# Design review: a minibinder for the penicillinase repressor

The target is the penicillinase repressor of Bacillota, or possibly one domain of it.

Target sequence: MKKFFTKKEYEIMNVLWDQERPLSSADILERTEGLPQSTIQVGLRKLLKEKLIEVKNVTIHTKVATREFSPTLSREEYIGNLLGKGNSFRFAAQFIQKNEDKEELDRLEKMIQEKKEESLDGCTEV

Starting binder, 68 residues: SFAGLSPRVRRYAYQALPIGYQQLRMMIRNGSDPKDIRKLERLIRLLEEHPSKAEKYIIDILHFVADQ

Predicted starting complex, target first:
Amino acid sequence: MKKFFTKKEYEIMNVLWDQERPLSSADILERTEGLPQSTIQVGLRKLLKEKLIEVKNVTIHTKVATREFSPTLSREEYIGNLLGKGNSFRFAAQFIQKNEDKEELDRLEKMIQEKKEESLDGCTEV
Amino acid sequence: SFAGLSPRVRRYAYQALPIGYQQLRMMIRNGSDPKDIRKLERLIRLLEEHPSKAEKYIIDILHFVADQ
């Protein structure tokens, strides 16, 4: 069960995914549109804690050791997580909560009942 | 066309498009902000017209729908 990146995390991840090499925080700053340095540092710390990025390399630049980051998952892997069972339920629940069309909600209820009947038939096999 | 995509990414595109279209229909029916409607329309169009960037636009659609 994977949660969605925040808007700021997603912007950082897109920069990392678009480049084919590890990037420092300064490299990321150059490639974002208006994210403050402090926001990038907070985002990187959170992404590291959640193991969604990793320190891939450490370089010496201007006599300062600098960490370089890479994603731990590809875009394809992230999509698979987003479309996983738990997130599919989240999408369905959000749709139901925002739907003001009672007739459509009735149709959805009927579809759910029909699907449940299918599962009982399929699940009774040894 | 999605024919040039890997089978897995193509499957993901075919999952994301109905999610996007359904959200779009609900937003139009409910009179949502026209700016948000146009943004979702654009994301769907981008996925359909630029399959070389399908992974990006799939994520963009899913994020947009989740934020609504």
């Amino acid at each position: 069960m994977k949660k969605f990146f925040t808007k700021k995390e997603y912007e950082i991840m897109n920069v990392l995914w678009d480049q084919e090499r590890p990037l420092s925080s300064a490299d990321i700053l150059e490639r974002t549109e208006g994210l403050p340095q402090s926001t990038i540092q907070v985002g990187l710390r959170k992404l590291l804690k959640e193991k969604l990025i990793e320190v891939k390399n450490v370089t010496i630049h201007t006599k300062v050791a600098t960490r370089e980051f890479s994603p731990t998952l590809s875009r394809e892997e992230y999509i698979g997580n987003l479309l996983g069972k738990g997130n599919s339920f989240r999408f369905a629940a959000q749709f139901i909560q925002k739907n003001e069309d009672k007739e459509e909600l009735d149709r959805l209820e009927k579809m759910i009942q029909e699907k449940k009947e299918e599962s009982l038939d399929g699940c009774t096999e040894v | 066309s999605f024919a040039g995509l890997s089978p897995r990414v193509r499957r993901y595109a075919y999952q994301a498009l109905p999610i996007g279209y359904q959200q779009l229909r609900m937003m139009i029916r409910n009179g949502s902000d026209p700016k948000d409607i146009r943004k979702l329309e654009r994301l769907i169009r981008l996925l359909e017209e630029h399959p070389s960037k399908a992974e990006k636009y799939i994520i963009d659609i899913l994020h947009f729908v989740a934020d609504q």

The site is mostly helical, with aromatic and aliphatic target residues such as F4, Y10, Y78, I79 and L83 alongside the charged R75 and E76. The starting binder meets it with helices 1 and 3. All structures and effects on binding described here come from computational prediction, not laboratory measurement.

Each step makes one mutation in the working design, the best binder so far, and is judged against it.

## 1. V9A

Built from the starting binder, the V9A variant is predicted to be neither stronger nor weaker. Binder V9, in helix 1, rests against target E76, which the shorter alanine only grazes. That contact appears to contribute little, and V9 stays.

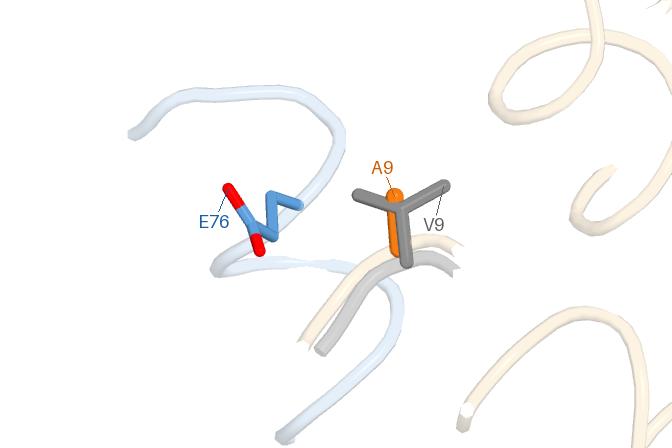
V9A beside target E76, with the old side chain in gray, the new one in orange and target residues in blue. These views use one predicted model apiece and draw its polar contacts as dashes; some don't hold up in repeat predictions, and the text doesn't count them.

## 2. Y21K

With Y21K, the binder is expected to bind the target more readily. Neither tyrosine nor lysine at this helix 1 position keeps a lasting contact with the target, so the contacts do not explain the gain. Y21K enters the working design.

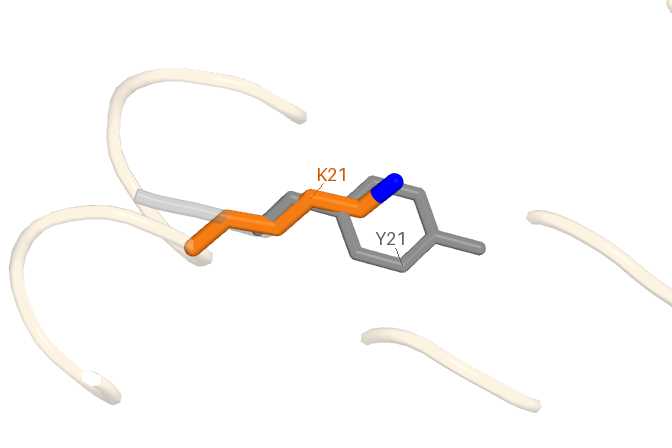
Y21K, with no target residue near enough to draw.

## 3. Q68D

Following Q68D, the modelled complex shows greatly impaired binding. Q68, the binder's last residue, makes a backbone hydrogen bond to target K98. Aspartate has no persistent contact, and the binder shifts on the target. An added negative charge at the chain end may favor a different placement. Q68 is kept.

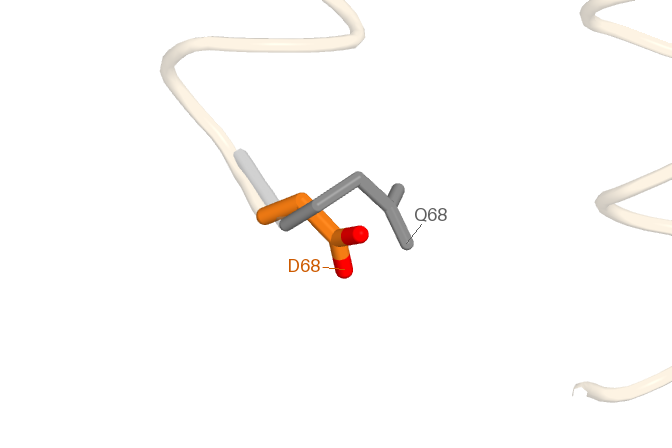
Q68D, with the old binder overlaid on the new pose and no target residue close enough to show.

## 4. R25L

The predicted verdict on R25L is reduced binding. Neither residue at this helix 1 position steadily touches the target, and the loss comes despite a new hydrogen bond from binder Q23 to target Q94. Removing a positive charge near target E104 is a possible cause, though the contacts do not establish it. R25 remains.

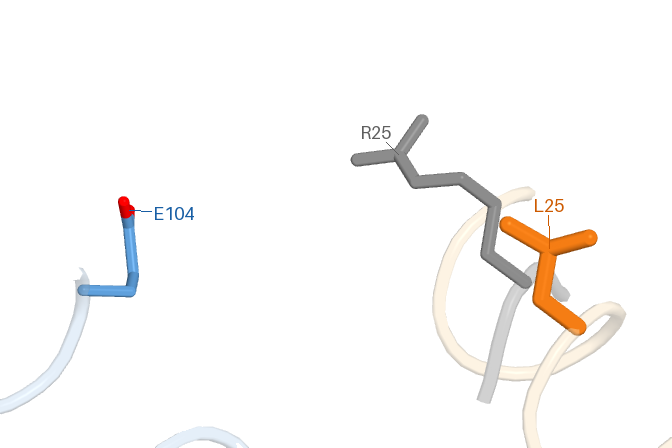
R25L and nearby target E104.

## 5. E55Y

In the E55Y variant, the computed interaction with the target is much weakened. Binder E55, in helix 3, lies against target R75 and I79, close to the like charge of E76. Tyrosine keeps that packing and hydrogen-bonds to E76, but binder I59 loses contact with target W17. The bulky ring may disturb neighboring packing enough to outweigh the relief of charge repulsion. E55 stays.

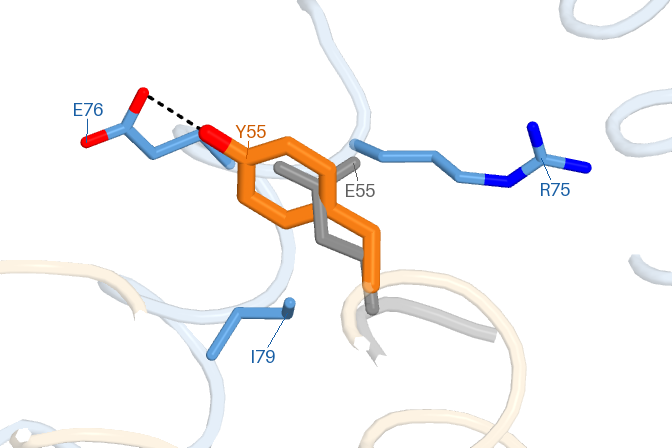
E55Y among target R75, E76 and I79.

## 6. Q68P

The Q68P variant is predicted to bind about as strongly as the working design. Proline, which has no backbone NH, gives up the terminal hydrogen bond to target K98. Since aspartate also loses that bond, the drop in step 3 more likely reflects its charge or the accompanying shift. Proline is not adopted.

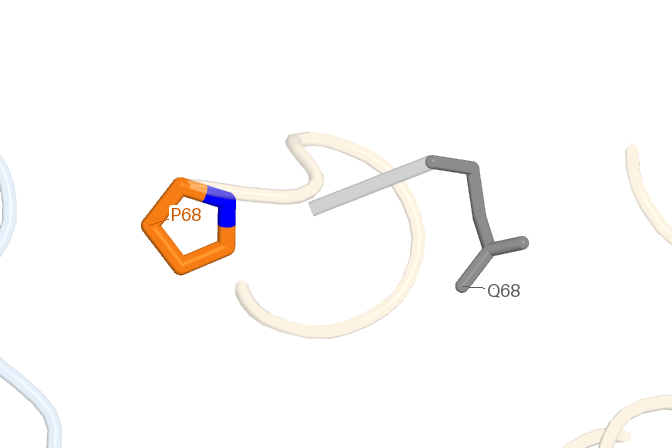
Q68P, with the old binder superposed on the new pose and no target residue within drawing range.

## 7. K56D

Carrying K56D, the binder is expected to bind far less readily. Binder K56, in helix 3, only brushes target Y10 and R75, and aspartate holds no steady contact, yet the binder repositions. Binder D60 gains a salt bridge to target K7, while binder I19 and H63 meet target L83 and L82, respectively. Binder V9, Y12 and Q22 lose their respective contacts with target E76, G80 and F95. The charge reversal seems to promote a poorer overall fit, and K56 is retained.

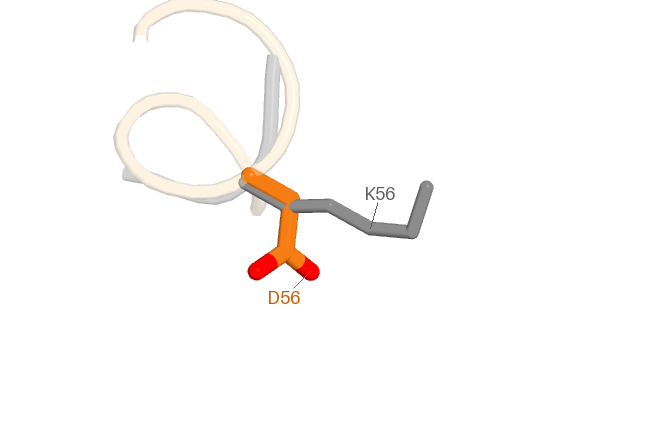
K56D, with the old binder laid over the new pose and no target residue near enough to appear.

## 8. Y12I

Following Y12I, the complex shows severely impaired binding in the prediction. From helix 1, binder Y12 spreads across target E76, I79, G80 and L83. Isoleucine reaches only I79 and L83, and new packing of binder E55 on target E76 does not compensate. Glycine leaves a shallow hollow on a helix, which a flat ring probably covers better than a short, branched side chain. Y12 stays.

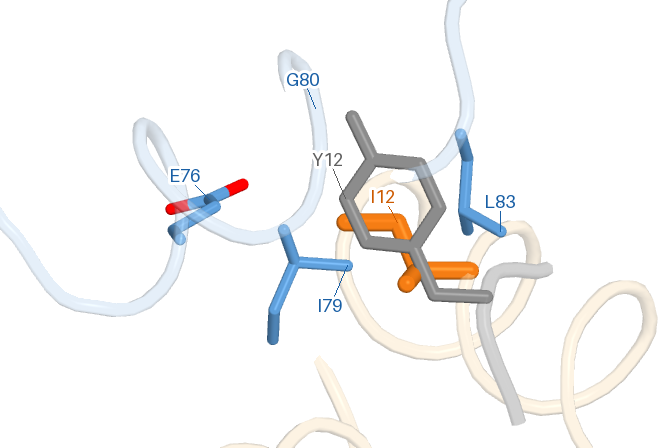
Y12I against target E76, I79, G80 and L83.

## 9. V9N

The computed verdict on V9N is essentially unchanged binding. Asparagine sits against target E76 as valine does, and binder R29 gains a hydrogen bond to target N99. Together with V9A, this suggests that position 9 accepts small side chains, polar or not. The working design keeps valine.

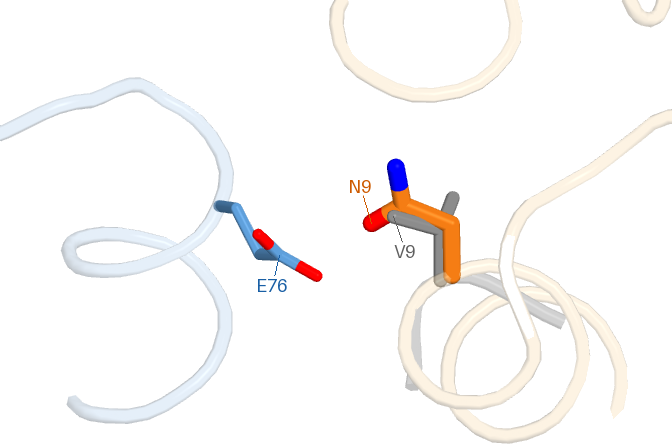
V9N next to target E76.

## 10. Q15L

In the Q15L variant, the predicted interaction is weakened. Binder Q15, in helix 1, packs against target L83, which leucine hardly reaches. Binder K56 gains contact with target R75, while binder I59 loses target W17. Leucine looks like a natural partner for L83, but the longer reach of glutamine may matter more than hydrophobicity. Q15 is kept.

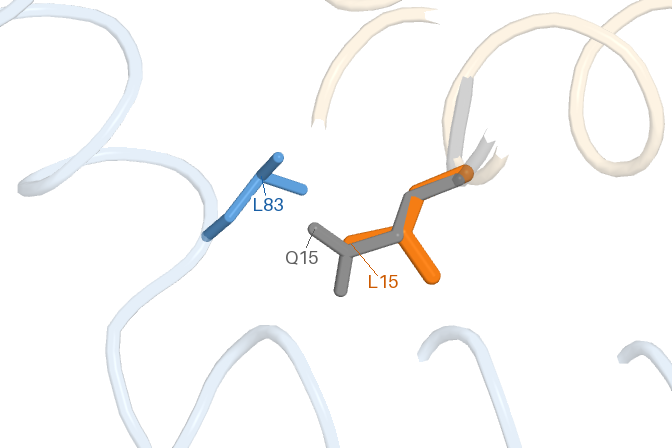
Q15L near target L83, with the old binder overlaid on the new pose.

## 11. R8N

Made from the working design, the R8N variant is modelled as neither the stronger nor the weaker binder. Binder R8, in helix 1, leans on target E76 and forms a salt bridge with it. Asparagine offers a hydrogen bond instead, so a neutral polar partner apparently suffices. R8 stays.

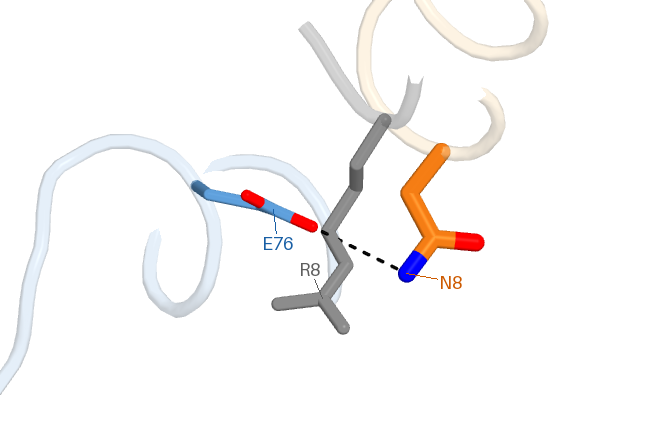
R8N facing target E76.

## 12. R29N

With R29N, the binder is expected to bind much as before. Binder R29, further along helix 1, forms a salt bridge with D101 in a target loop, whereas asparagine makes no lasting contact. Surface ion pairs often yield little because water competes for both charges, which may apply here. R29 is retained.

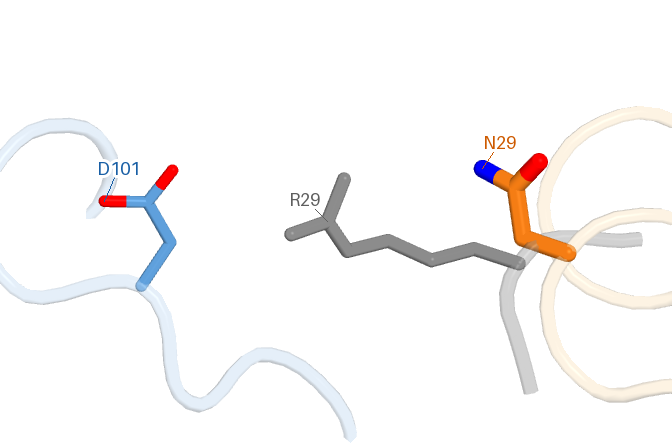
R29N and target D101.

## 13. E55Q

Following E55Q, the modelled complex shows about the same binding. Glutamine keeps the packing on target R75 and I79, adds contact with E76 and hydrogen-bonds to its backbone. Binder Q22 also gains a hydrogen bond to target E104. Removing the like charge brings no clear benefit, which suggests that the repulsion is mild and that tyrosine's problem is size or shape. E55 remains.

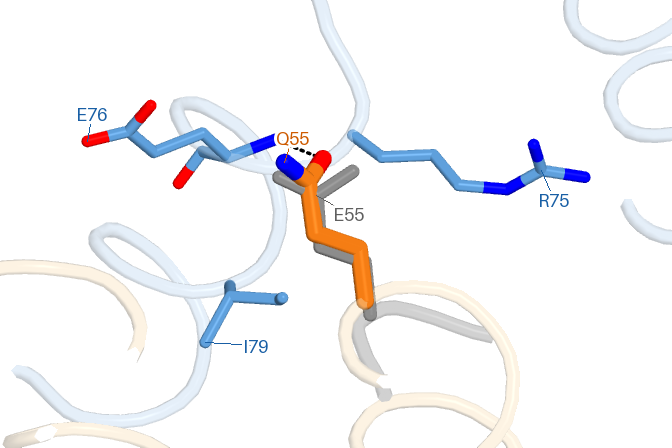
E55Q with target R75, E76 and I79.

## 14. R25K

The predicted verdict on R25K is no appreciable change in binding. Lysine forms a salt bridge with target E104, where arginine has no stable contact. Set beside R25L, this hints that a positive or at least polar side chain matters more than a particular ion pair. R25 stays.

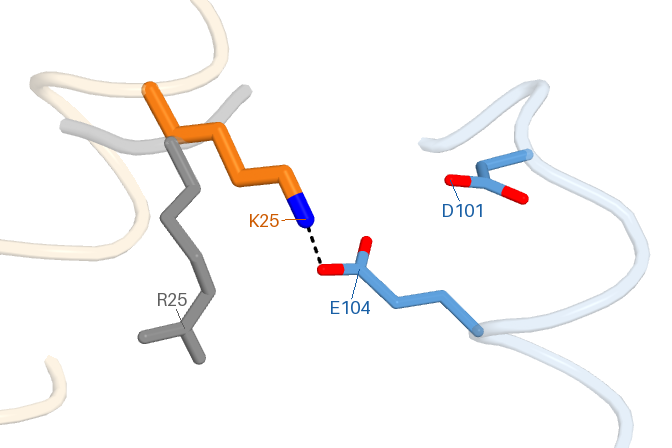
R25K near target D101 and E104.

## 15. Q23W

In the Q23W variant, the computed interaction with the target is strengthened. Binder Q23, in helix 1, has no consistent target contact, while tryptophan lies against target Q94, F95 and K98. Binder N30 also settles against target E100 and hydrogen-bonds to its backbone. The large indole plausibly fills a gap, meeting the phenylalanine ring and the nonpolar stems of glutamine and lysine. Q23W joins Y21K in the working design.

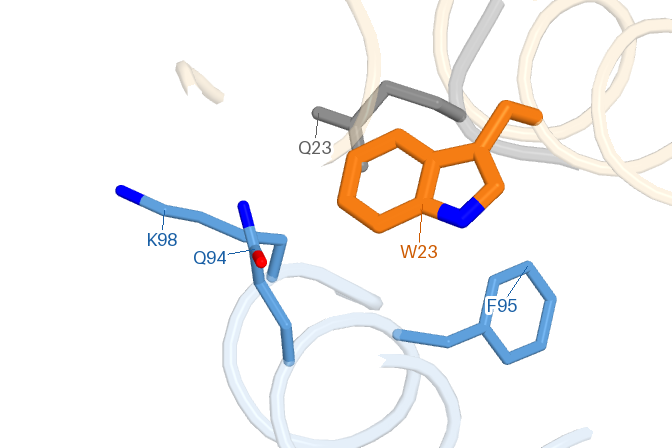
Q23W against target Q94, F95 and K98.

## 16. A66G

Built on the updated working design, the A66G variant is predicted to be neither stronger nor weaker. Binder A66, in helix 3, touches target F4 and makes a backbone hydrogen bond to target Q94. Glycine loses the F4 contact but keeps the bond, so the methyl group seems dispensable. A66 is kept.

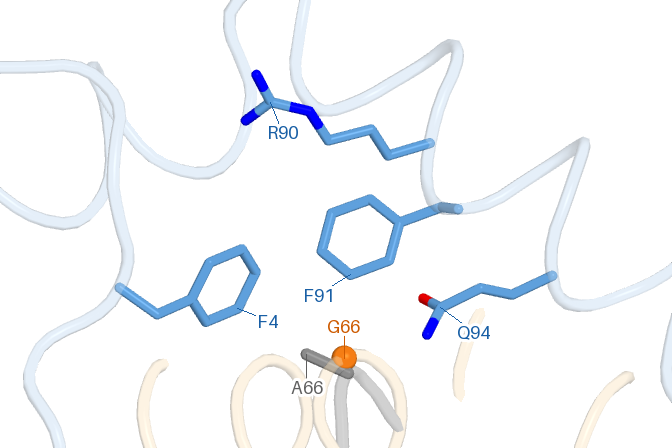
A66G with target F4, R90, F91 and Q94.

## The resulting design

The best design is Y21K+Q23W. It is predicted to bind far better than the starting binder, and its interface is modelled with confidence.

Final sequence: SFAGLSPRVRRYAYQALPIGKQWLRMMIRNGSDPKDIRKLERLIRLLEEHPSKAEKYIIDILHFVADQ

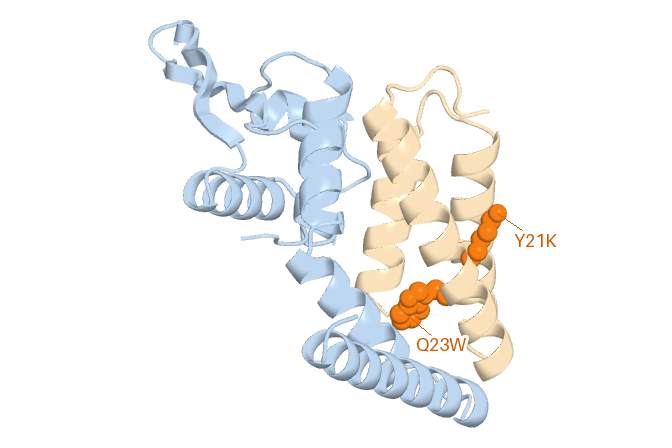
The whole final complex, with the target in pale blue, the binder in pale orange and the Y21K+Q23W side chains as orange spheres.

## What this target wants from a binder

The predictions favor broad aromatic side chains on binder helix 1: Y12 over target I79, G80 and L83, and W23 against target Q94, F95 and K98. Glutamine is preferred to leucine at binder position 15, and lysine to tyrosine at 21, the latter for no evident structural reason.

On helix 3, binder I58, I59, L62 and V65 cover the hydrophobic surface around target I79, L82 and F91, while binder D60 and H63 hydrogen-bond to target Y10 and Y78, respectively. These positions are not mutated here, so their importance is inferred from the modelled contacts alone.

Binder positions 8, 9, 29 and 66 tolerate the substitutions tried, and individual salt bridges appear to add little. The predictions disfavor aspartate at binder positions 56 and 68, tyrosine at 55, leucine at 25 and isoleucine in place of the ring at 12. Positions with little target contact also deserve care, since mutations there move predicted binding in both directions.